# Designing a nanobody against a plasmid stabilization protein

The target is a plasmid stabilization protein from Pseudomonadota, possibly one domain of it, and the binder is a 121-residue nanobody.

Target sequence: MELIFARLAQAEIDEARRYYERQQRGLGDEFLREASLSAKRIREQPLAWQVEIEPVRRFLFNRFPYKMLYAIREERIVVLAVAHQHRDPEYWVDRIVA

Starting nanobody: QVQLVESGGGLVQAGGSLRLSCAASGFRVEYALTYWYRQAPGKEREWVAAILGGRGYTRYADSVKGRFTISRDNAKNTVYLQMNSLKPEDTAVYYCNVKRLIDITILAEYWGQGTQVTVSA

A model of the two together, with the target as the first chain:
């Protein structure tokens, strides 16, 4: 099943990469590797991960306090947001329907 | 058919407690955004508290922090508002409000009919 990143989710990845690179050289690349691994795991088992707000599911990153929020639509996996785990869901819920 | 039914309102003395319930049907409360609002006579409806999504993330208005607690019982599909240390200023009709996603393209919104809370001095 094809996996795509919504434009705003891609922007969130880029923002987090820049944030971590400012904290420590090379840490931004480690964040990108975990984002890639997370997307791979979602593609392999798209229904395995917990629902956050139906029908949107979440995948928790291991090394970084981030999550990947996604849904299955029209036989594609759409990553809707890449968010810090402690942000409440209102911000991305409003964004995806706008 | 989505329905929200509030209950638990009543008359109470200042300093007392009440527990409001919002019983939901037609969807699962743990996978939606649930809010309590209140409206006093002659005032605009104001947000009070929220319990959001499967992680149960909670938020409170400054005026009720430390006195009110939002919670839910997923087995009963019911959201609660525990109101302690009630003040006359808390007198209002309390409304349950739910937002849920329909096919990630639509954010549907539902309101209950409200339950009256009256706090006497």
């Amino acid at each position: 099943m094809e996996l795509i990143f919504a434009r705003l989710a891609q922007a969130e990845i880029d923002e987090a990469r820049r944030y971590y690179e400012r904290q420590q050289r090379g840490l931004g690349d480690e964040f990108l590797r975990e984002a890639s691994l997370s997307a791979k795991r979602i593609r392999e088992q798209p229904l395995a991960w917990q629902v956050e707000i139906e029908p949107v599911r979440r995948f928790l990153f291991n090394r970084f306090p981030y999550k990947m929020l996604y849904a299955i639509r029209e036989e594609r996996i759409v990553v809707l947001a890449v968010a810090h785990q402690h942000r409440d869901p209102e911000y991305w819920v409003d964004r995806i329907v706008a | 058919q989505v329905q929200l039914v509030e209950s638990g309102g009543g008359l109470v003395q200042a300093g007392g407690s009440l527990r409001l319930s919002c019983a939901a049907s037609g969807f699962r409360v743990e996978y939606a955004l649930t809010y309590w609002y209140r409206q006093a006579p002659g005032k605009e409806r104001e947000w009070v508290a929220a319990i959001l999504g499967g992680r149960g993330y909670t938020r409170y208005a400054d005026s009720v922090k430390g006195r009110f607690t939002i919670s839910r019982d997923n087995a009963k599909n019911t959201v609660y508002l525990q109101m302690n240390s009630l003040k006359p200023e808390d007198t209002a009709v309390y409304y349950c409000n739910v937002k849920r996603l329909i096919d990630i393209t639509i954010l549907a919104e539902y309101w209950g009919q409200g339950t009256q809370v009256t706090v006497s001095a």

All structures are models, and computation, not experiment, decides whether a change strengthens, weakens or maintains binding. Nanobody numbering is sequential, and changes always refer to the binder.

In the binder's CDR1, Y31 hydrogen-bonds through its backbone to target E54, L33 rests on target I53 and V93, and Y35 hydrogen-bonds to target E90. In CDR2, G54 pairs with the backbone of target E52, L52 and Y57 lie along target D88–E90, and R59 forms salt bridges with target D88 and E90. In CDR3, L101, I104 and L107 cover a largely hydrophobic patch including target I53, P55, V93, I96 and V97.

Each round alters the template, meaning the best design so far, and is compared with it.

## Round 1

Problem: What does L33F+D103A+I104T+T105M do?

Solution: Predicted affinity decreases sharply, and the binder cannot be placed reliably. Phenylalanine may crowd target I53 and V93, while threonine offers target P55 and A71 less hydrophobic surface than isoleucine.

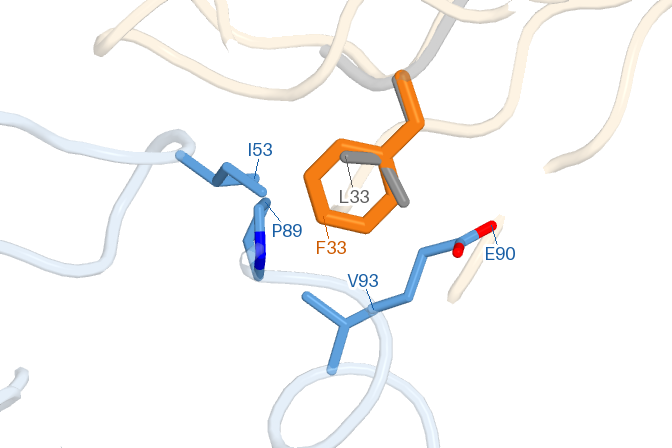
L33F (old side chain gray, new orange) is overlaid on the template's pose near target I53 and V93 (blue). Here and below, any dashes link polar atoms that lie close in one sampled model; the description keeps to bonds found in a majority of the models.

## Round 2

Problem: How does L33I+L52I+G53I+Y57H fare?

Solution: It is expected to hurt badly, leaving the pose uncertain. Binder G53 only grazes target E52 and I53, but there may be no room there for a branched side chain.

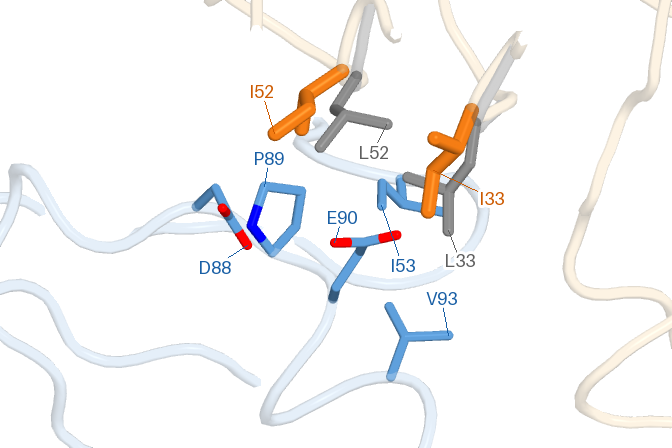
L33I+L52I is overlaid near target I53, P89 and E90.

## Round 3

Problem: What follows from L52I+Y57F+T105G?

Solution: The variant is far inferior by the score, with no dependable pose. The changes beside target D88–E90 are conservative, and binder T105 only brushes the target, so the old contacts offer little explanation.

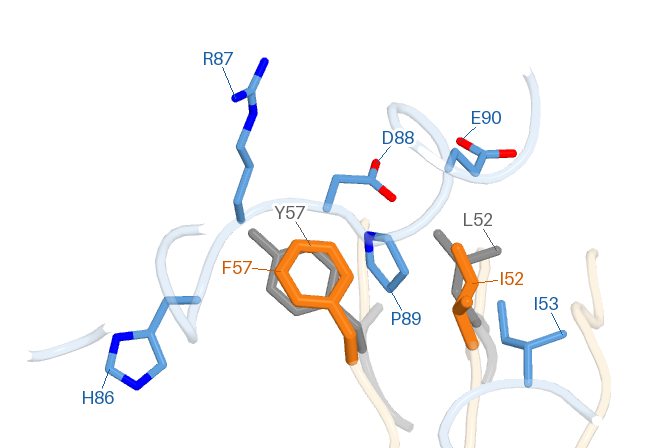
Y57F+L52I appears with target D88, P89 and E90.

## Round 4

Problem: What is the effect of Y35H+L52M+G53L+L107R?

Solution: Much weaker binding is predicted, and no clear pose emerges. The shorter histidine may not reach target E90, and arginine brings charge where leucine covered target V93 and V97.

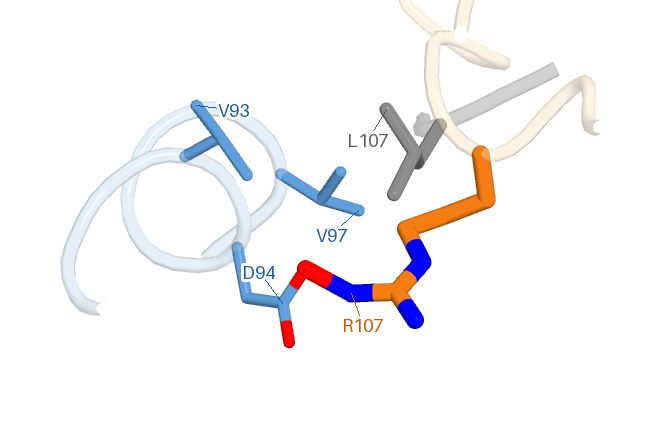
L107R appears with target V93, D94 and V97.

## Round 5

Problem: How does Y31H+L52I+Y57F compare?

Solution: Predicted affinity decreases greatly, and the placement is unreliable. The original residues meet target V51, E54 and D88–E90. Similar side chains could plausibly do likewise, so the cause is unclear.

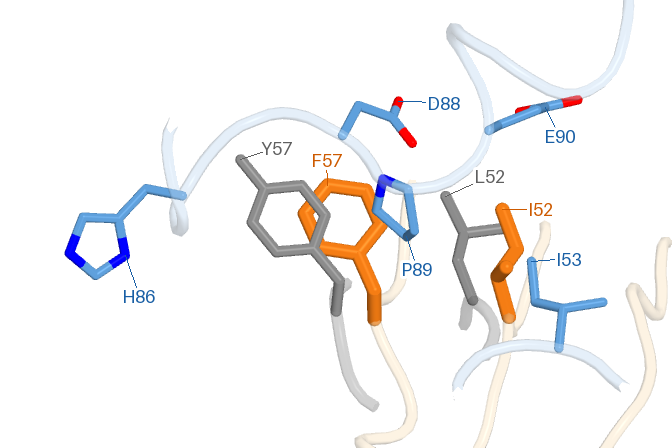
Y57F+L52I appears with target H86, D88 and P89.

## Round 6

Problem: What does R55L+Y57T+L101N do?

Solution: It is expected to hurt considerably, with no convincing pose. Binder L101 lies against target I53, P55, V93 and I96, nonpolar neighbours that probably suit asparagine poorly. Threonine also removes the ring beside target D88.

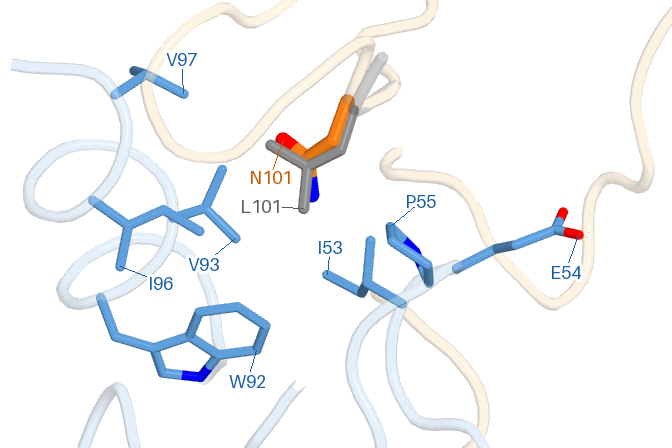
L101N is overlaid near target I53, P55, V93 and I96.

## Round 7

Problem: What follows from Y31H+R55F+T105G?

Solution: The variant is predicted to bind more tightly and becomes the template. Binder H31 retains the contacts with target V51 and E54. F55 lies against target Q50, E52 and R58 and removes a positive charge near target K67, plausibly easing repulsion. G105 gains a backbone hydrogen bond to target R95, and binder I104 shifts from target A71 and R73 to L80. No single change can take the credit.

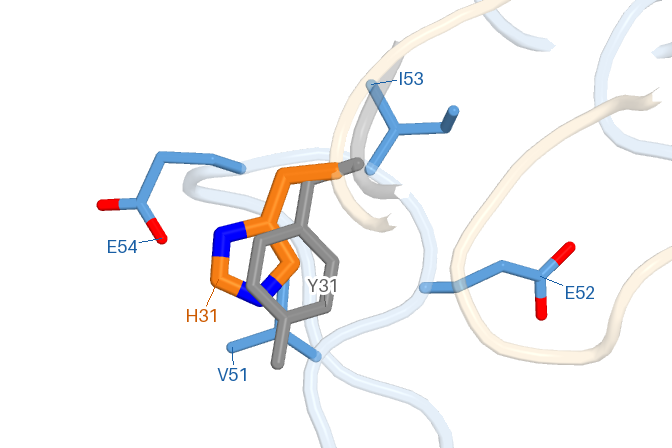
Y31H appears with target V51 through E54.

## Round 8

Problem: How does L52F+G53H+Y57F+L101M fare?

Solution: It is far inferior by the score, and its pose is unresolved. New rings at binder positions 52 and 53 may crowd target D88–E90 and I53. Y57F also removes the hydroxyl from a residue now hydrogen-bonded to target R58, K67 and Q85.

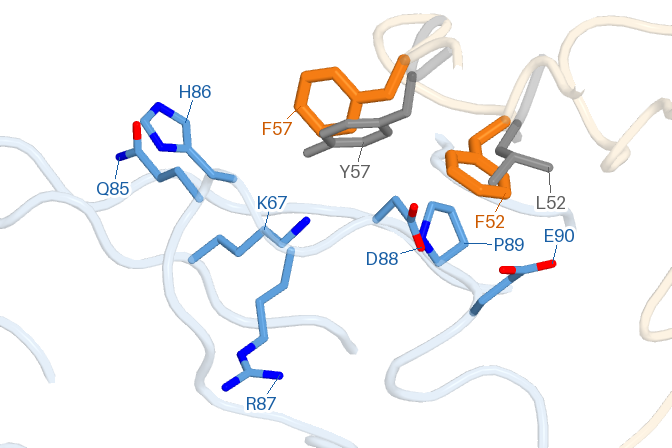
Y57F+L52F is overlaid near target K67 and Q85 through E90.

## Round 9

Problem: What is the effect of L52K+G53Y+F55N+R59H?

Solution: Predicted affinity decreases steeply, without a trustworthy pose. Histidine is shorter than arginine and mostly neutral, so it probably cannot maintain the salt bridges to target D88 and E90. Tyrosine also adds bulk beside target I53.

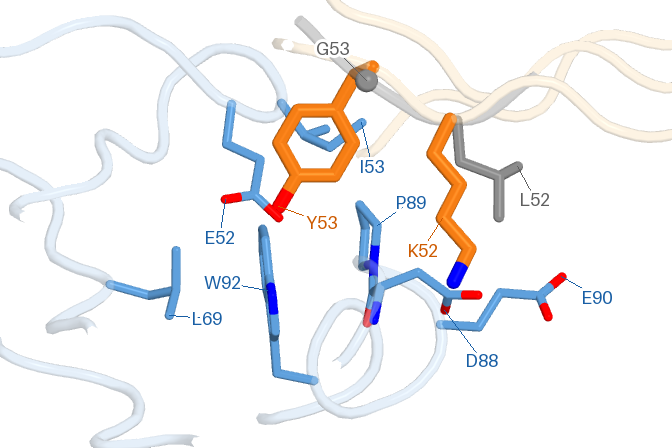
G53Y+L52K is overlaid near target E52, I53 and E90.

## Round 10

Problem: What does Y57F+I102L+D103T+G105Y do?

Solution: It is expected to help, and all four changes enter the template. Binder Y105 trades the backbone bond to target R95 for packing and a hydrogen bond with target R73, while binder I104 regains R73 and L107 gains target V97. These gains may outweigh the loss of binder D103's salt bridge to R73 and Y57's hydrogen bonds. F57 still lies on target D88 and P89; L102 and T103 make no lasting contact.

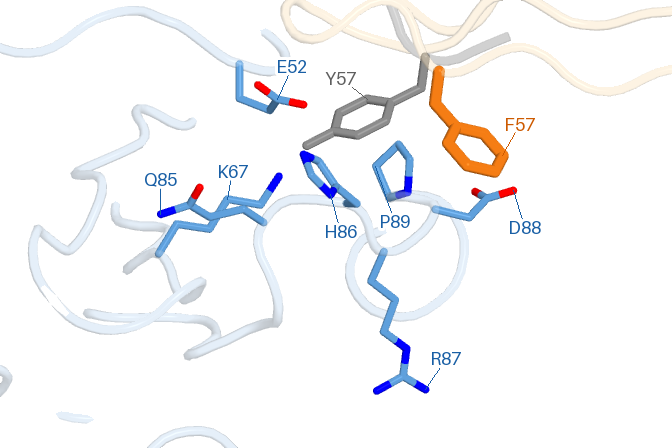
Y57F appears with target K67 and Q85 through P89.

## Round 11

Problem: How does F55N+I104V+Y105T+I106S compare?

Solution: Much weaker binding is predicted. Binder N55 loses target H86, the smaller V104 loses target L80, and T105 gives up the hydrogen bond and packing with target R73. Binder L107 also leaves target V93. Reduced packing is a likely cause.

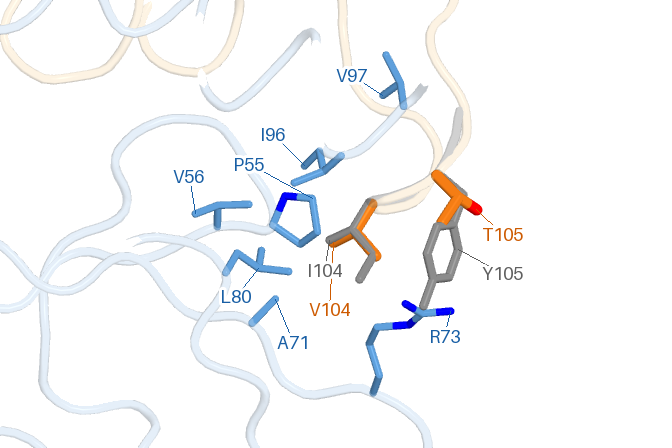
I104V+Y105T appears with target P55, R73 and L80.

## Round 12

Problem: What follows from H31Y+F55R+Y105T?

Solution: Predicted affinity decreases by a wide margin. Although binder Y31 adds contact with target I53, R55 returns positive charge near target K67, and T105 again only skims target R73. Either could contribute.

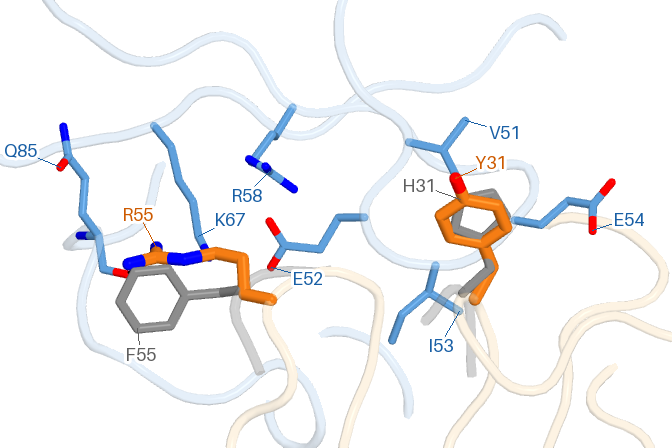
H31Y+F55R appears with target E54, R58 and K67.

## Round 13

Problem: How does Y35K+G53S+F55L+I104V fare?

Solution: It is far inferior by the score, with an uncertain placement. Lysine could pair with target E90 but may not replace tyrosine's packing there, and valine shortens the side chain reaching target L80.

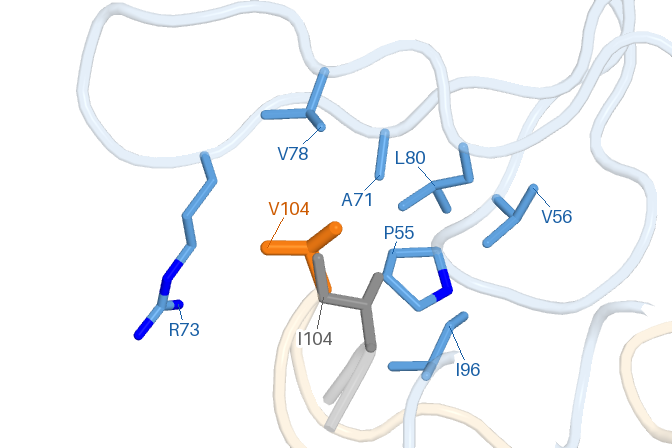
I104V appears with target P55, R73 and L80.

## Round 14

Problem: What is the effect of L52I+F55A?

Solution: Predicted affinity increases, and this becomes the template. Binder I52 keeps leucine's contacts with target P89 and E90, while A55 gives up target H86 and only brushes target E52 and R58. The contacts do not explain the gain, but position 55 apparently needs no bulk. L52I also occurred in rounds 2, 3 and 5, a reminder that a group's outcome need not apply to each member.

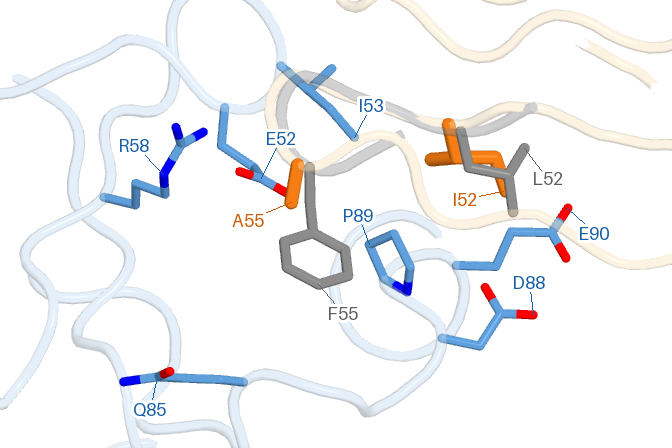
L52I+F55A appears with target E52, R58, P89 and E90.

## Round 15

Problem: What does I52K+G53A+R59D do?

Solution: It is expected to hurt severely, and the pose becomes doubtful. Aspartate puts negative charge where arginine paired with target D88 and E90, probably turning attraction into repulsion.

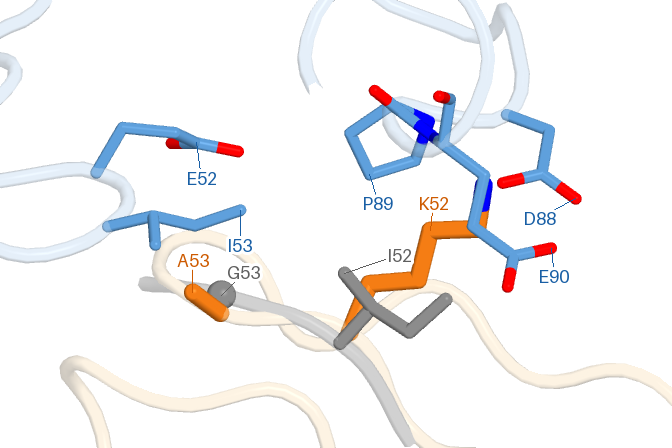
I52K+G53A is overlaid near target I53, P89 and E90.

## Round 16

Problem: How does H31Y+I52L compare?

Solution: The variant is predicted to bind more weakly. Yet binder Y31 adds packing on target E54, L52 holds target P89 and E90, and L33 gains target V93. The contacts leave this decline unexplained.

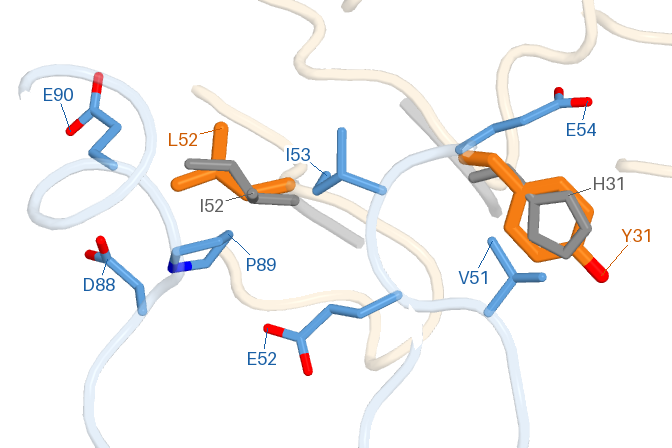
H31Y+I52L appears with target V51, E54, P89 and E90.

## Round 17

Problem: What follows from G54T+F57N+L101K?

Solution: Predicted affinity decreases heavily, with no reliable pose. Threonine may strain the backbone pairing with target E52, asparagine removes the ring over target R87–P89, and lysine brings charge to nonpolar target I53 and P55.

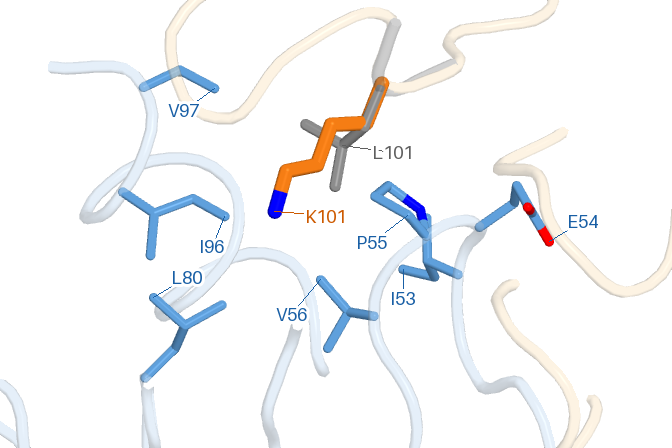
L101K is overlaid near target I53, P55 and I96.

## Round 18

Problem: How does L33Y+A55E+I104Y fare?

Solution: Far weaker binding is predicted, and the binder's position is unclear. The tyrosines may be too large for the spaces beside target I53 and among target R73, L80 and I96.

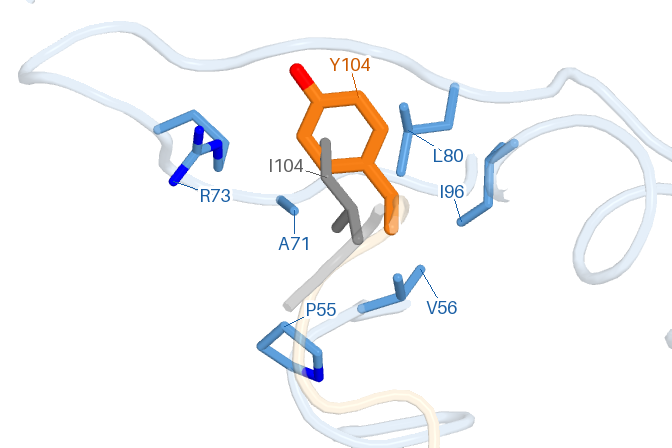
I104Y is overlaid near target R73, L80 and I96.

## Round 19

Problem: What is the effect of A32T+I52L+G54S+F57R?

Solution: It is much inferior by the score. Binder S54 gains a hydrogen bond to target V51, and R57 bonds to the backbone of target Q85 and H86 and forms a salt bridge with target D88. However, R57 sits near positive target K67, and binder R59 loses its bridge to target E90. These costs may outweigh the new bonds.

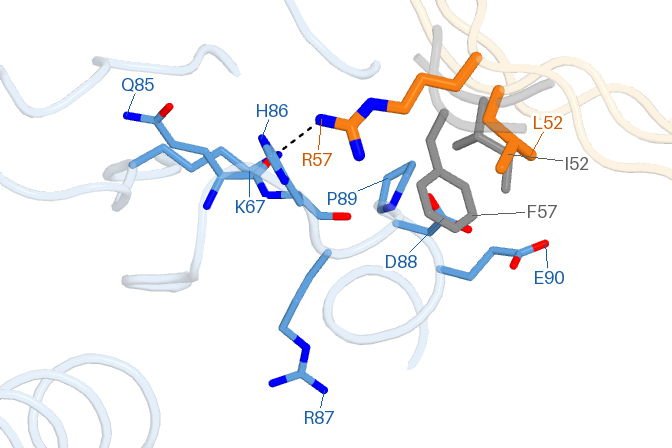
F57R+I52L appears with target K67, D88 and E90.

## What this target wants

The best design comes from round 14 and carries Y31H+L52I+F55A+Y57F+I102L+D103T+T105Y. It is predicted to bind far more tightly than the start, with a confidently modelled interface.

Final nanobody: QVQLVESGGGLVQAGGSLRLSCAASGFRVEHALTYWYRQAPGKEREWVAAIIGGAGFTRYADSVKGRFTISRDNAKNTVYLQMNSLKPEDTAVYYCNVKRLLTIYILAEYWGQGTQVTVSA

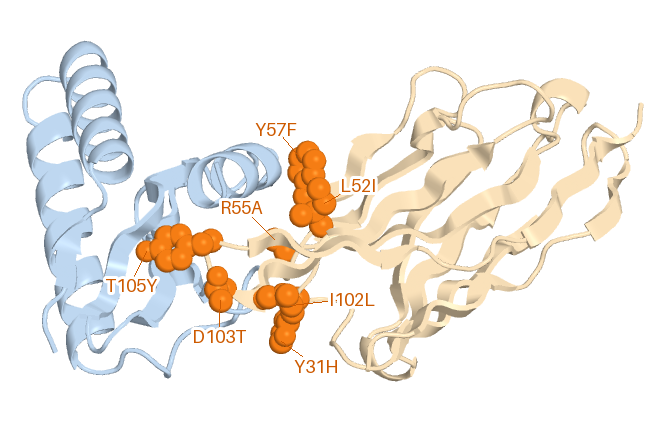
The final complex shows the target in pale blue, the binder in pale orange and the changed side chains as orange spheres.

Every round combines changes, so individual preferences are inferences. The predictions favor medium-sized aliphatic side chains on the hydrophobic patch: binder L33 and L101 on target I53, I104 on target L80 and I96, and L107 on target V93 and V97. Binder Y105 adds a ring against target R73.

At the acidic stretch, they favor binder R59 pairing with target D88 and E90, Y35 hydrogen-bonding to E90, and nonpolar I52 and F57 over target P89. Binder H31 and G54 supply backbone bonds to target E54 and E52, alongside glycine at binder position 53 and a small, neutral residue at 55.

The predictions argue against positive charge near target K67, replacing binder R59 or Y35, enlarging binder G53, and putting polar or oversized side chains into the hydrophobic patch.